Designing a nanobody against a bacterial DNA methyltransferase-family domain

The target is a bacterial protein containing the DNA-binding domain of methylated-DNA-[protein]-cysteine S-methyltransferase.

Target sequence: MNARPGGGAQPHDRPNQETDVAPARSPRPAARSPRSFGSRVYGLVRRIPRGRVVSYGGVAAMLGSPRAARGVGYALSALGPETNVPWWRVVNRNGEISIKGDPALAALQRSLLKKEGVSFSRAGRIDWTRFGWRGPRGGASA

The binder is a 113-residue nanobody (VHH).

Starting sequence: EVQLVESGGGVVQPGGSLRLSCVASRIIVRLSVMAWYRQTPGNQRDWLATIVDEDDTEYADSVKGRFTVSRDNAKNTVYLQMNSLRPEDTALYYCRDVLNNYWGQGTLVTVSS

This is the structural model for those sequences.
């Protein structure tokens, strides 16, 4: 049973910028070439191994957009209930689950990570040296 | 069309107990993440407890040790057993389907001093 989206640091639901209105000059752009930012987030997050975590900024950096951590959060918050994207493997840079605004989703995220063997300190932090994922090259041989 | 219907609220003396029920329709409680909240007038809803499955429950510090969340999957029902009730537990209590963000209408608990 896949848990639902809603990683901790969600932006609000705004209708957003997949509005492709801006470039009057581009001949018809291959606008989502190869894929939209959200789709790239989902593809990368699917590659996070069971029992490993990445920060929102880490996902953004691995996608070549190191300043886009908020966009990663937004993309994960837009996941539907039936998603198979393992959104719970994305945490903040302190190794914490952000429960600001939704402690019930935070409880779910913690439960999913614990079932994958991830442990939390008394302060609620995940040890990056034990559980951090270094990216596809780091995990690609496995 | 999803409905969550809370019941079991009422008036109880301090130190007393109540069991709240939340009957769900159009979702399967066993496959859901369910939570309890409460709200007093003029305040935001406060999270109390979450059940992911029978071995995986979490509680707010304010109720830990006094409240227990559980479920009966055959009845598609979630429970909140509330013990050692205090006047500050007086509130409207809500059940929530966390993943789909559905809320019930609430059941009122009054702990009279």
């Amino acid at each position: 049973m896949n848990a639902r989206p809603g990683g901790g640091a969600q932006p609000h639901d705004r209708p957003n910028q997949e509005t492709d209105v801006a470039p009057a000059r581009s001949p018809r752009p291959a606008a989502r070439s190869p894929r939209s930012f959200g789709s790239r987030v989902y593809g990368l997050v699917r590659r996070i191994p069971r029992g490993r975590v990445v920060s929102y900024g880490g996902v953004a950096a691995m996608l070549g957009s190191p300043r886009a951590a908020r966009g990663v959060g937004y993309a994960l918050s837009a996941l539907g209930p039936e998603t198979n994207v393992p959104w719970w493997r994305v945490v903040n840079r302190n190794g914490e689950i952000s429960i600001k605004g939704d402690p019930a989703l935070a409880a779910l995220q913690r439960s999913l990570l614990k079932k994958e063997g991830v442990s939390f300190s008394r302060a609620g932090r995940i040890d990056w040296t034990r559980f951090g994922w270094r990216g596809p090259r780091g995990g690609a041989s496995a | 069309e999803v409905q969550l219907v809370e019941s079991g609220g009422g008036v109880v003396q301090p130190g007393g107990s109540l069991r709240l029920s939340c009957v769900a329709s159009r979702i399967i409680v066993r496959l859901s993440v369910m939570a309890w909240y409460r709200q007093t007038p003029g305040n935001q809803r406060d999270w109390l407890a979450t059940i992911v499955d029978e071995d995986d429950t979490e509680y707010a510090d304010s109720v830990k040790g006094r409240f227990t969340v559980s479920r009966d999957n055959a009845k598609n029902t979630v429970y909140l057993q509330m013990n050692s009730l205090r006047p500050e537990d007086t509130a409207l209590y809500y059940c929530r389907d966390v993943l789909n963000n559905y809320w019930g209408q609430g059941t009122l608990v009054t702990v009279s001093s």

The site is a helical stretch of the target from Pro103 to Lys115, plus Asp102 in the preceding loop. Pro103, Ala104, Leu105, Ala107 and Leu108 offer a nonpolar surface, followed by the polar Arg110, Ser111, Lys114 and Lys115. Residues are numbered sequentially along each chain, not by an antibody scheme.

All structures and binding outcomes here are computed, not measured. Each candidate adds mutations to the best design so far and is compared with it.

1. Problem: Does D53V damage binding to the target? Solution: It doesn't; predicted binding is stable. Binder Asp53, in CDR2, forms a salt bridge with target Lys115, whereas valine manages a backbone hydrogen bond. The binder's Glu54 takes over the bridge and its Glu58 gains one with target Lys114, which may compensate. The starting design stays.

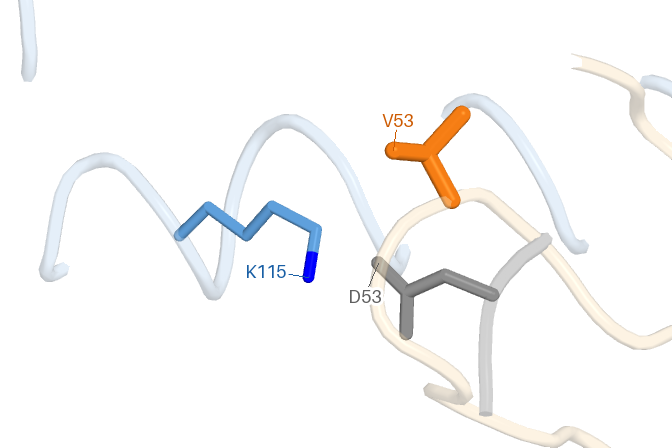
D53V near target Lys115, with the old side chain in gray, the new one in orange and target residues in blue. Only one of the repeated predictions is pictured each time, with dashes for its possible hydrogen bonds; the discussion ignores those that don't recur across predictions.

2. Problem: Do L31D, M34I and V98W weaken or strengthen the binder's grip? Solution: They are predicted to weaken it greatly, and the model cannot place the candidate reliably. Of these binder residues, only Val98 in CDR3 starts with steady contacts, against target Ala104 and Leu105. Tryptophan may be too bulky there, but the two CDR1 mutations could also be responsible.

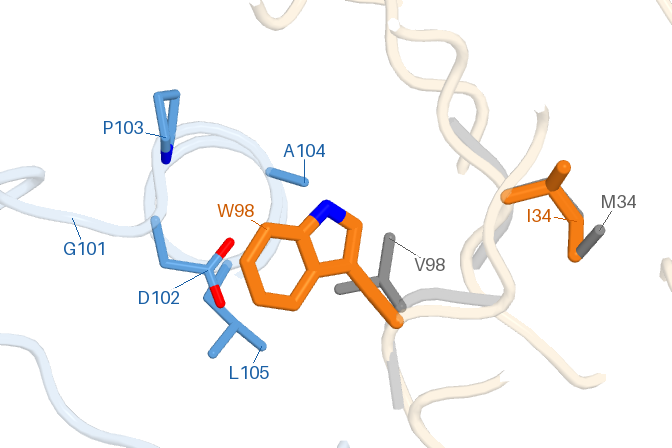
V98W and M34I, overlaid on the earlier pose, with target residues Gly101 to Leu105.

3. Problem: Do L31K and V52I make the association less stable? Solution: No, the modelled association becomes more stable. Binder position 31 has no lasting contact before or after. In CDR2, Ile52 keeps valine's contact with target Leu108 but not with Ser111, and binder Glu58 stops packing against target Arg110. These contacts don't explain the gain. Both mutations carry forward in the best design so far.

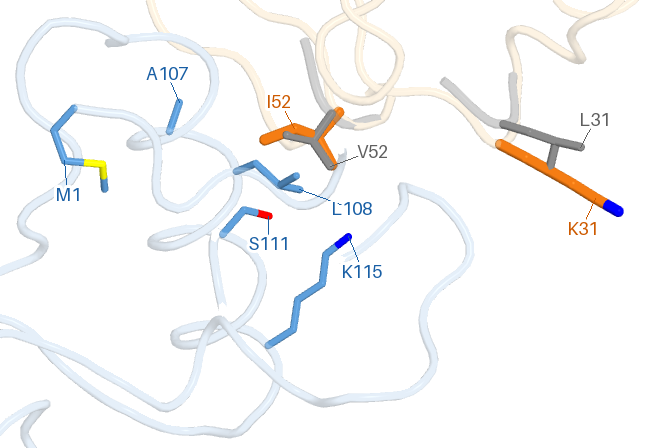
V52I and L31K with nearby target residues, including Leu108, Ser111 and Lys115.

4. Problem: Could E58V, R96Y and L99A weaken the interaction? Solution: Yes, the prediction is much weaker, with no dependable pose. Binder Glu58 and Arg96 form salt bridges with target Arg110 and Asp102, and binder Leu99 now rests on target Leu108. Removing two charges while shrinking a hydrophobic side chain plausibly costs too much, though the effects can't be separated.

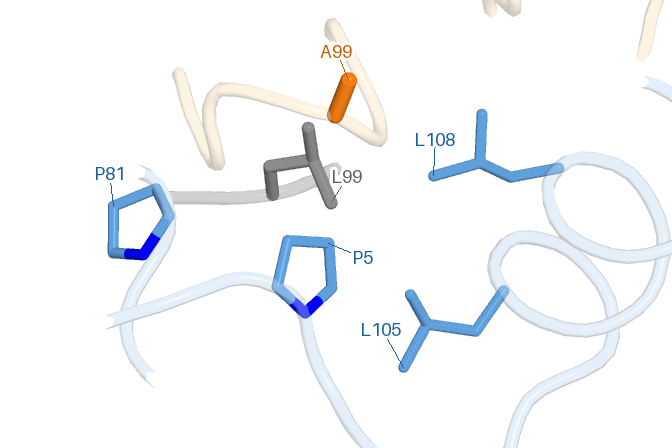
L99A near target Pro81, Leu105 and Leu108.

5. Problem: Do R30S, I52V and L99I leave binding unchanged? Solution: No, predicted binding goes down. Binder position 30 stays out of steady contact, and Ile99 still meets target Leu108. Val52 gives up isoleucine's contact with that leucine and only grazes target Ala107 and Ser111. The pose shifts, binder Tyr37 gains a hydrogen bond to target Asp102, and binder Asn100 leaves target Pro81. No single mutation can be blamed.

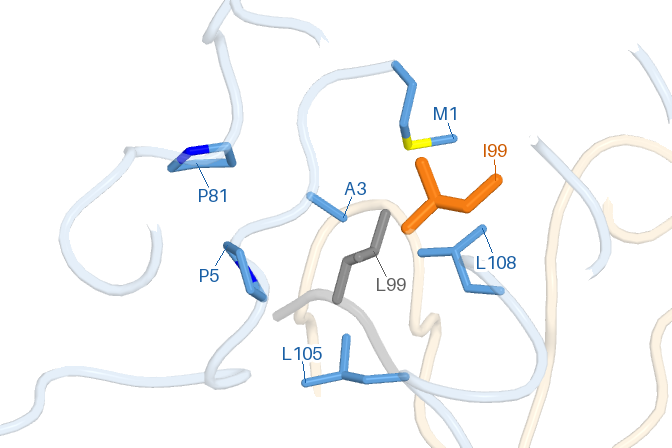
L99I near target Pro81, Leu105 and Leu108.

6. Problem: Do I52F and D53N damage binding? Solution: They do; computed binding suffers badly, and the binder's placement becomes uncertain. Binder Ile52 lies against target Leu108, and binder Asp53 pairs with target Lys115. Since candidate 1 tolerates losing that charge, the bulky ring is the likelier culprit, although neither mutation is tested alone.

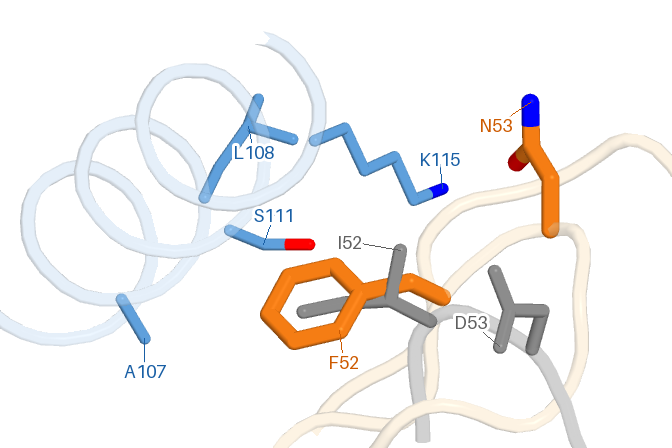
I52F and D53N near target Ala107, Leu108, Ser111 and Lys115.

7. Problem: Does V98M weaken or strengthen the grip? Solution: It weakens the predicted grip sharply, leaving no convincing pose. Binder Val98 fits against target Ala104 and Leu105. Methionine is also nonpolar but longer, so it may lack room in this arrangement. Valine stays.

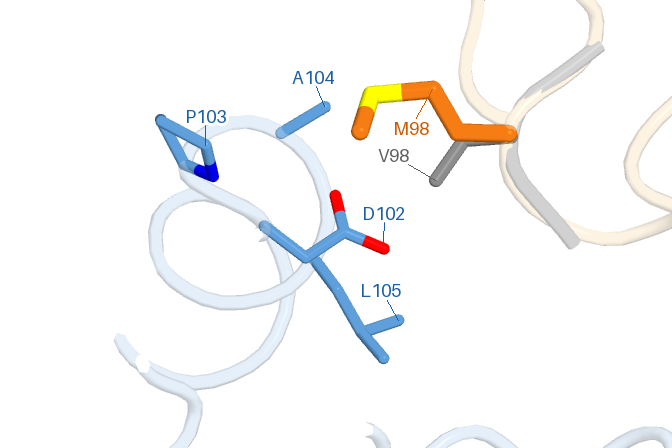
V98M, overlaid on the earlier pose, with target residues Asp102 to Leu105.

8. Problem: Does D56P make the association less stable? Solution: Yes, it is expected to be less stable. Binder Asp56, in CDR2, hydrogen-bonds to target Ser111, while proline holds no contact. The pose shifts: binder Tyr37 bonds to target Asp102, but binder Thr50 and Glu58 come off target Ala107. Those losses probably outweigh the gain here.

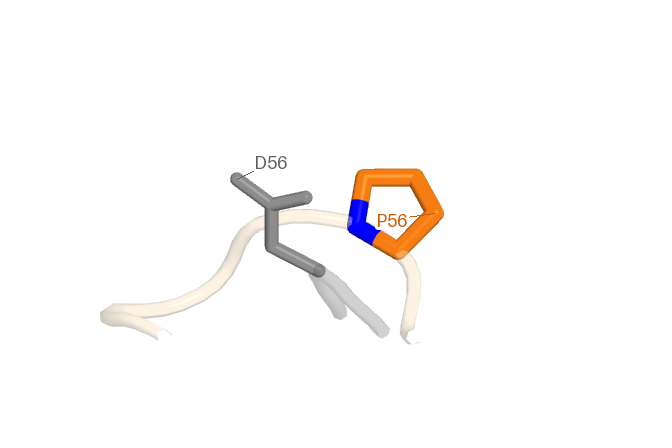
D56P, with the old binder overlaid on the new pose and no target residue close enough to draw.

9. Problem: Could L99Q weaken the interaction? Solution: Unlikely; the model suggests it stays similar. Glutamine, like leucine, lies against target Leu108, so this CDR3 position seems to tolerate a polar tip. In a shifted pose, binder Tyr37 reaches target Asp102 and binder Val98 reaches target Leu108, while the binder's Ile52, Asp53 and Asp56 lose their links to target Leu108, Lys115 and Ser111, respectively. The trade appears even, and leucine stays.

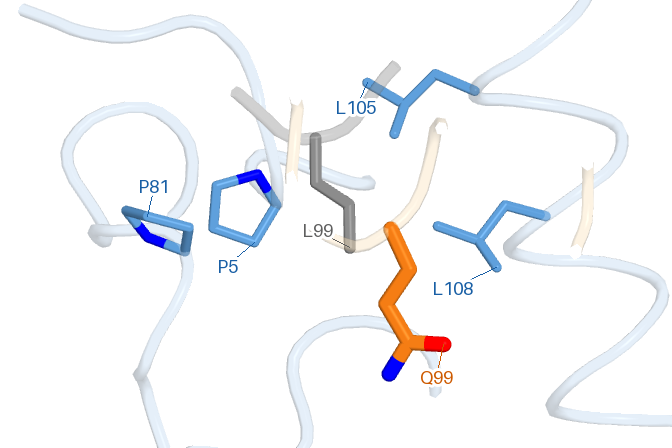
L99Q near target Pro81, Leu105 and Leu108.

10. Problem: Do K31R, D56P and V98M leave binding unchanged? Solution: No, predicted binding goes up. Binder Met98 covers target Ala104 and Leu105, as valine does, and adds Leu108. Arg31 brushes target Lys115, where lysine has no steady contact, and Pro56 gives up the bond to target Ser111. As the pose shifts, binder Tyr37 packs and hydrogen-bonds with target Asp102, and binder Ile52 moves from target Leu108 to Ser111. Binder Thr50 and Asp53 lose their holds on target Ala107 and Lys115. D56P and V98M each hurt alone, so the benefit seems to need the combination, perhaps because the shift makes room for methionine. All three carry forward.

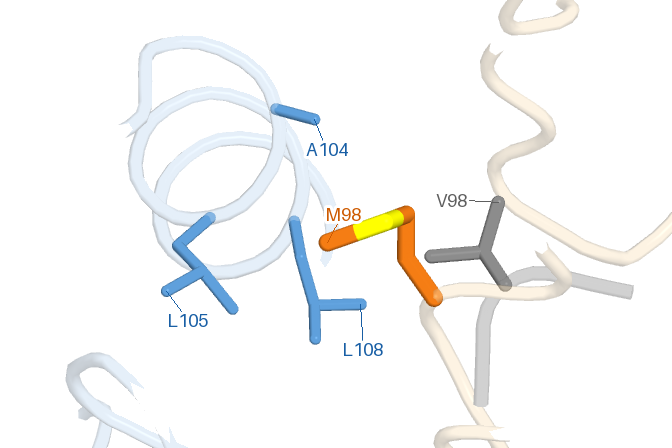
V98M beside target Ala104, Leu105 and Leu108.

11. Problem: Does I52V damage binding? Solution: It doesn't; computed binding improves. Binder Ile52 presses against target Ser111, which valine only skims, and binder Asp55 gains packing against target Arg110. The smaller side chain may let CDR2 settle better now that Met98 covers target Leu108. Candidate 5 includes the same mutation in a different setting and loses ground, so context probably matters. This becomes the best design so far.

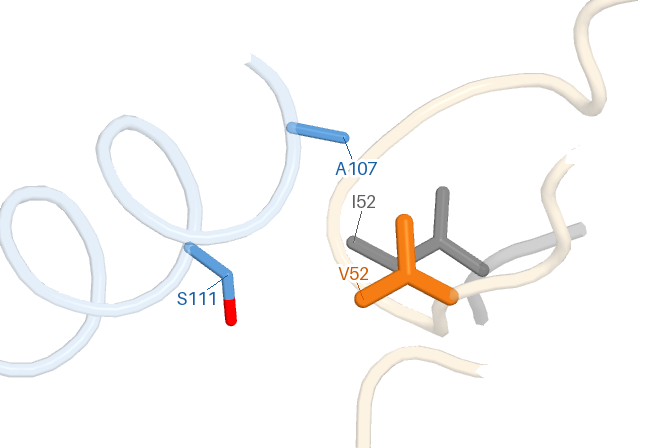
I52V near target Ala107 and Ser111.

12. Problem: Does D55W weaken or strengthen the grip? Solution: It weakens the modelled grip severely. Binder Asp55, in CDR2, forms salt bridges with target Arg110 and Lys114. Tryptophan touches both in a shifted pose but cannot pair with their charges. This single mutation suggests that the basic patch wants an acid more than a large contact surface.

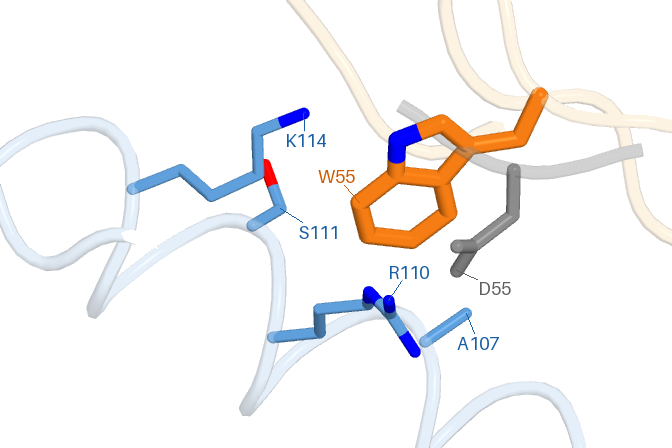
D55W near target Arg110, Ser111 and Lys114, with the old binder overlaid on the new pose.

13. Problem: Do E58Q and M98Q make the association less stable? Solution: Yes, far less stable in the prediction, and the binder docks differently. Its residue 58 trades a salt bridge with target Arg110 for contact with Ala104. Its residue 98 leaves target Ala104, Leu105 and Leu108 and merely grazes Pro5, Trp88 and Leu112. Losing either the charge or the hydrophobic contact could be responsible.

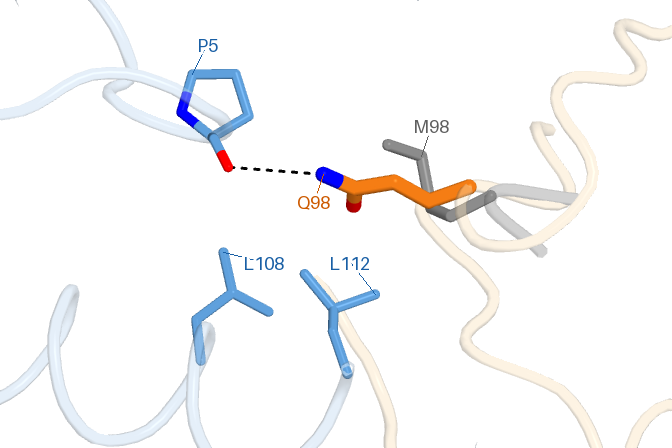
M98Q near target Pro5, Leu108 and Leu112, with the old binder overlaid on the new pose.

14. Problem: Could R96M and L99V weaken the interaction? Solution: Yes, a large loss is predicted, and no trustworthy pose emerges. Methionine cannot reproduce binder Arg96's salt bridge with target Asp102, and valine has less reach than binder Leu99 toward target Leu108. As in candidate 4, these CDR3 positions change together, so the bridge's importance remains an inference.

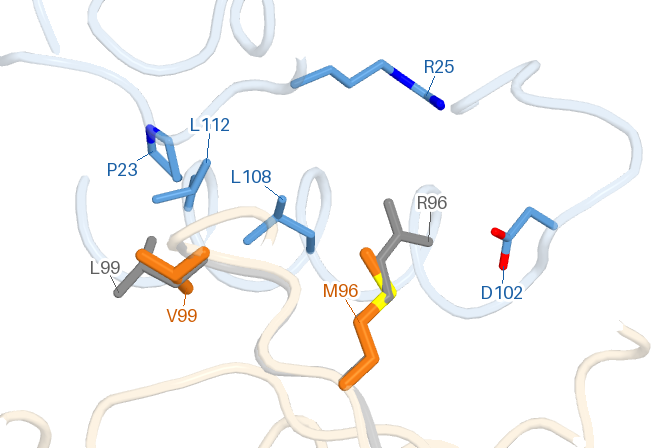
R96M and L99V, overlaid on the earlier pose, with target residues including Asp102 and Leu108.

15. Problem: Does M98F leave binding unchanged? Solution: No, expected binding falls steeply. The binder adopts another pose, with Phe98 against target Leu112 instead of methionine's three partners, Ala104, Leu105 and Leu108. Being hydrophobic seems insufficient: a rigid ring probably cannot follow this surface as a flexible chain does.

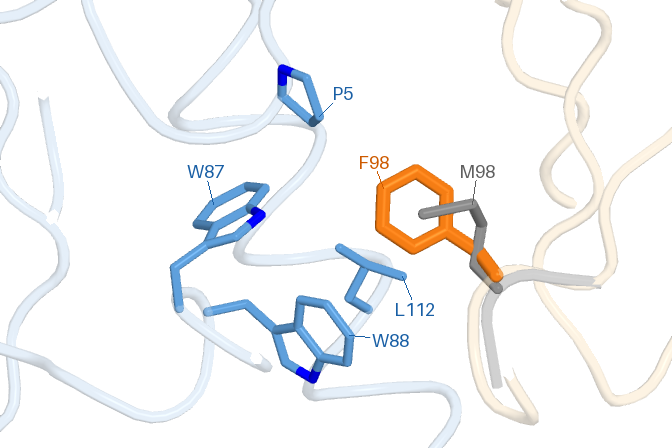
M98F near target Pro5, Trp88 and Leu112, with the old binder overlaid on the new pose.

16. Problem: Does T50R damage binding? Solution: It does; predicted binding suffers. Binder Thr50, in CDR2, sits lightly against target Ala104 and Ala107. Arginine hydrogen-bonds to the backbone of target Ala104 and lies against Leu108, but in a different pose. A long, charged side chain may not fit where threonine faces these two alanines.

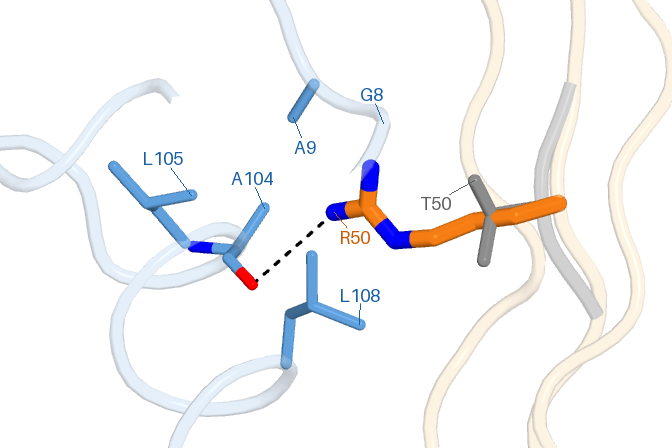
T50R near target Ala104, Leu105 and Leu108, with the old binder overlaid on the new pose.

17. Problem: Do V52F and M98K weaken or strengthen the grip? Solution: They weaken it, by the model's estimate, and the binder changes pose. Its Phe52 covers target Ala107, Leu108 and Ser111, where valine only skims Ser111. Its Lys98 keeps target Leu108 but leaves Ala104 and Leu105, forming a salt bridge with Asp13. The new contacts apparently do not make up for the arrangement they replace.

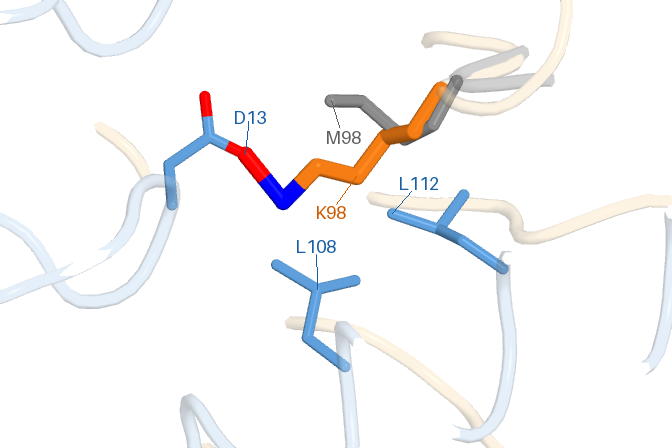
M98K near target Asp13, Leu108 and Leu112, with the old binder overlaid on the new pose.

18. Problem: Do P56L and M98I make the association less stable? Solution: Yes, the computed association is much less stable, and the pose is unresolved. Binder Pro56 has no steady contact but may shape CDR2, and branched isoleucine may not match Met98's reach across target Ala104, Leu105 and Leu108. Either mutation could undo the combination from candidate 10.

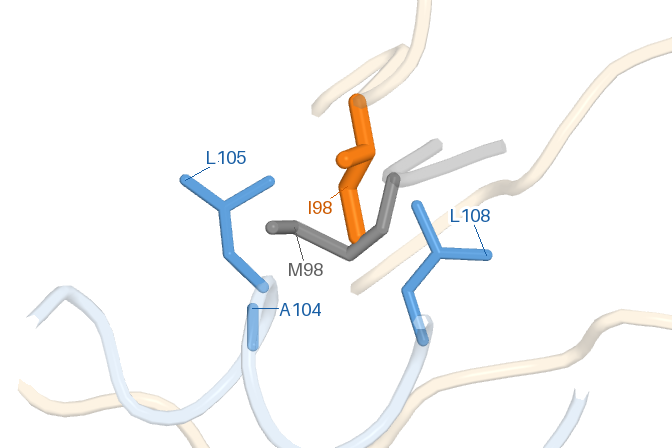
M98I beside target Ala104, Leu105 and Leu108.

The best design overall is candidate 11. It is predicted to bind far better than the start, with a confidently modelled interface. It carries L31R, D56P and V98M, with position 52 back at its original valine.

Final sequence: EVQLVESGGGVVQPGGSLRLSCVASRIIVRRSVMAWYRQTPGNQRDWLATIVDEDPTEYADSVKGRFTVSRDNAKNTVYLQMNSLRPEDTALYYCRDMLNNYWGQGTLVTVSS

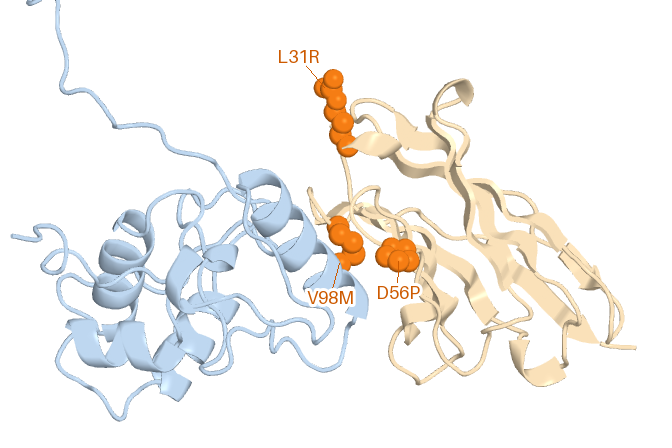
The final complex, with the target in pale blue, the binder in pale orange and side chains that differ from the start as orange spheres.

What does this target want from a binder? Over its nonpolar patch, the predictions favor a flexible hydrophobic side chain: binder Met98 spans target Ala104, Leu105 and Leu108, though it succeeds only alongside Arg31 and Pro56. The binder's Val33, Trp47 and Leu99 complete the cover of target Pro103, Ala107 and Leu108, with position 99 also accepting glutamine in an earlier design.

At the edges, the predictions favor complementary charges. Binder Asp55 pairs with target Arg110 and Lys114, the best-supported case, and binder Glu58 also pairs with Arg110. Binder Glu54 hydrogen-bonds to target Ser111 and lies against Lys114 and Lys115, while binder Arg31 makes a backbone hydrogen bond with that last lysine. At the other end, binder Arg96 and Tyr37 hold target Asp102 through a salt bridge and a hydrogen bond.

In the final pose, the predictions favor keeping binder positions 50 and 52 small. They argue against replacing the acid at 55, against a ring at 98 and, less directly, against polar residues at 98 or removing the charges at 58 and 96. They also favor judging mutations in context, since two that lower predicted binding separately both belong to the best design.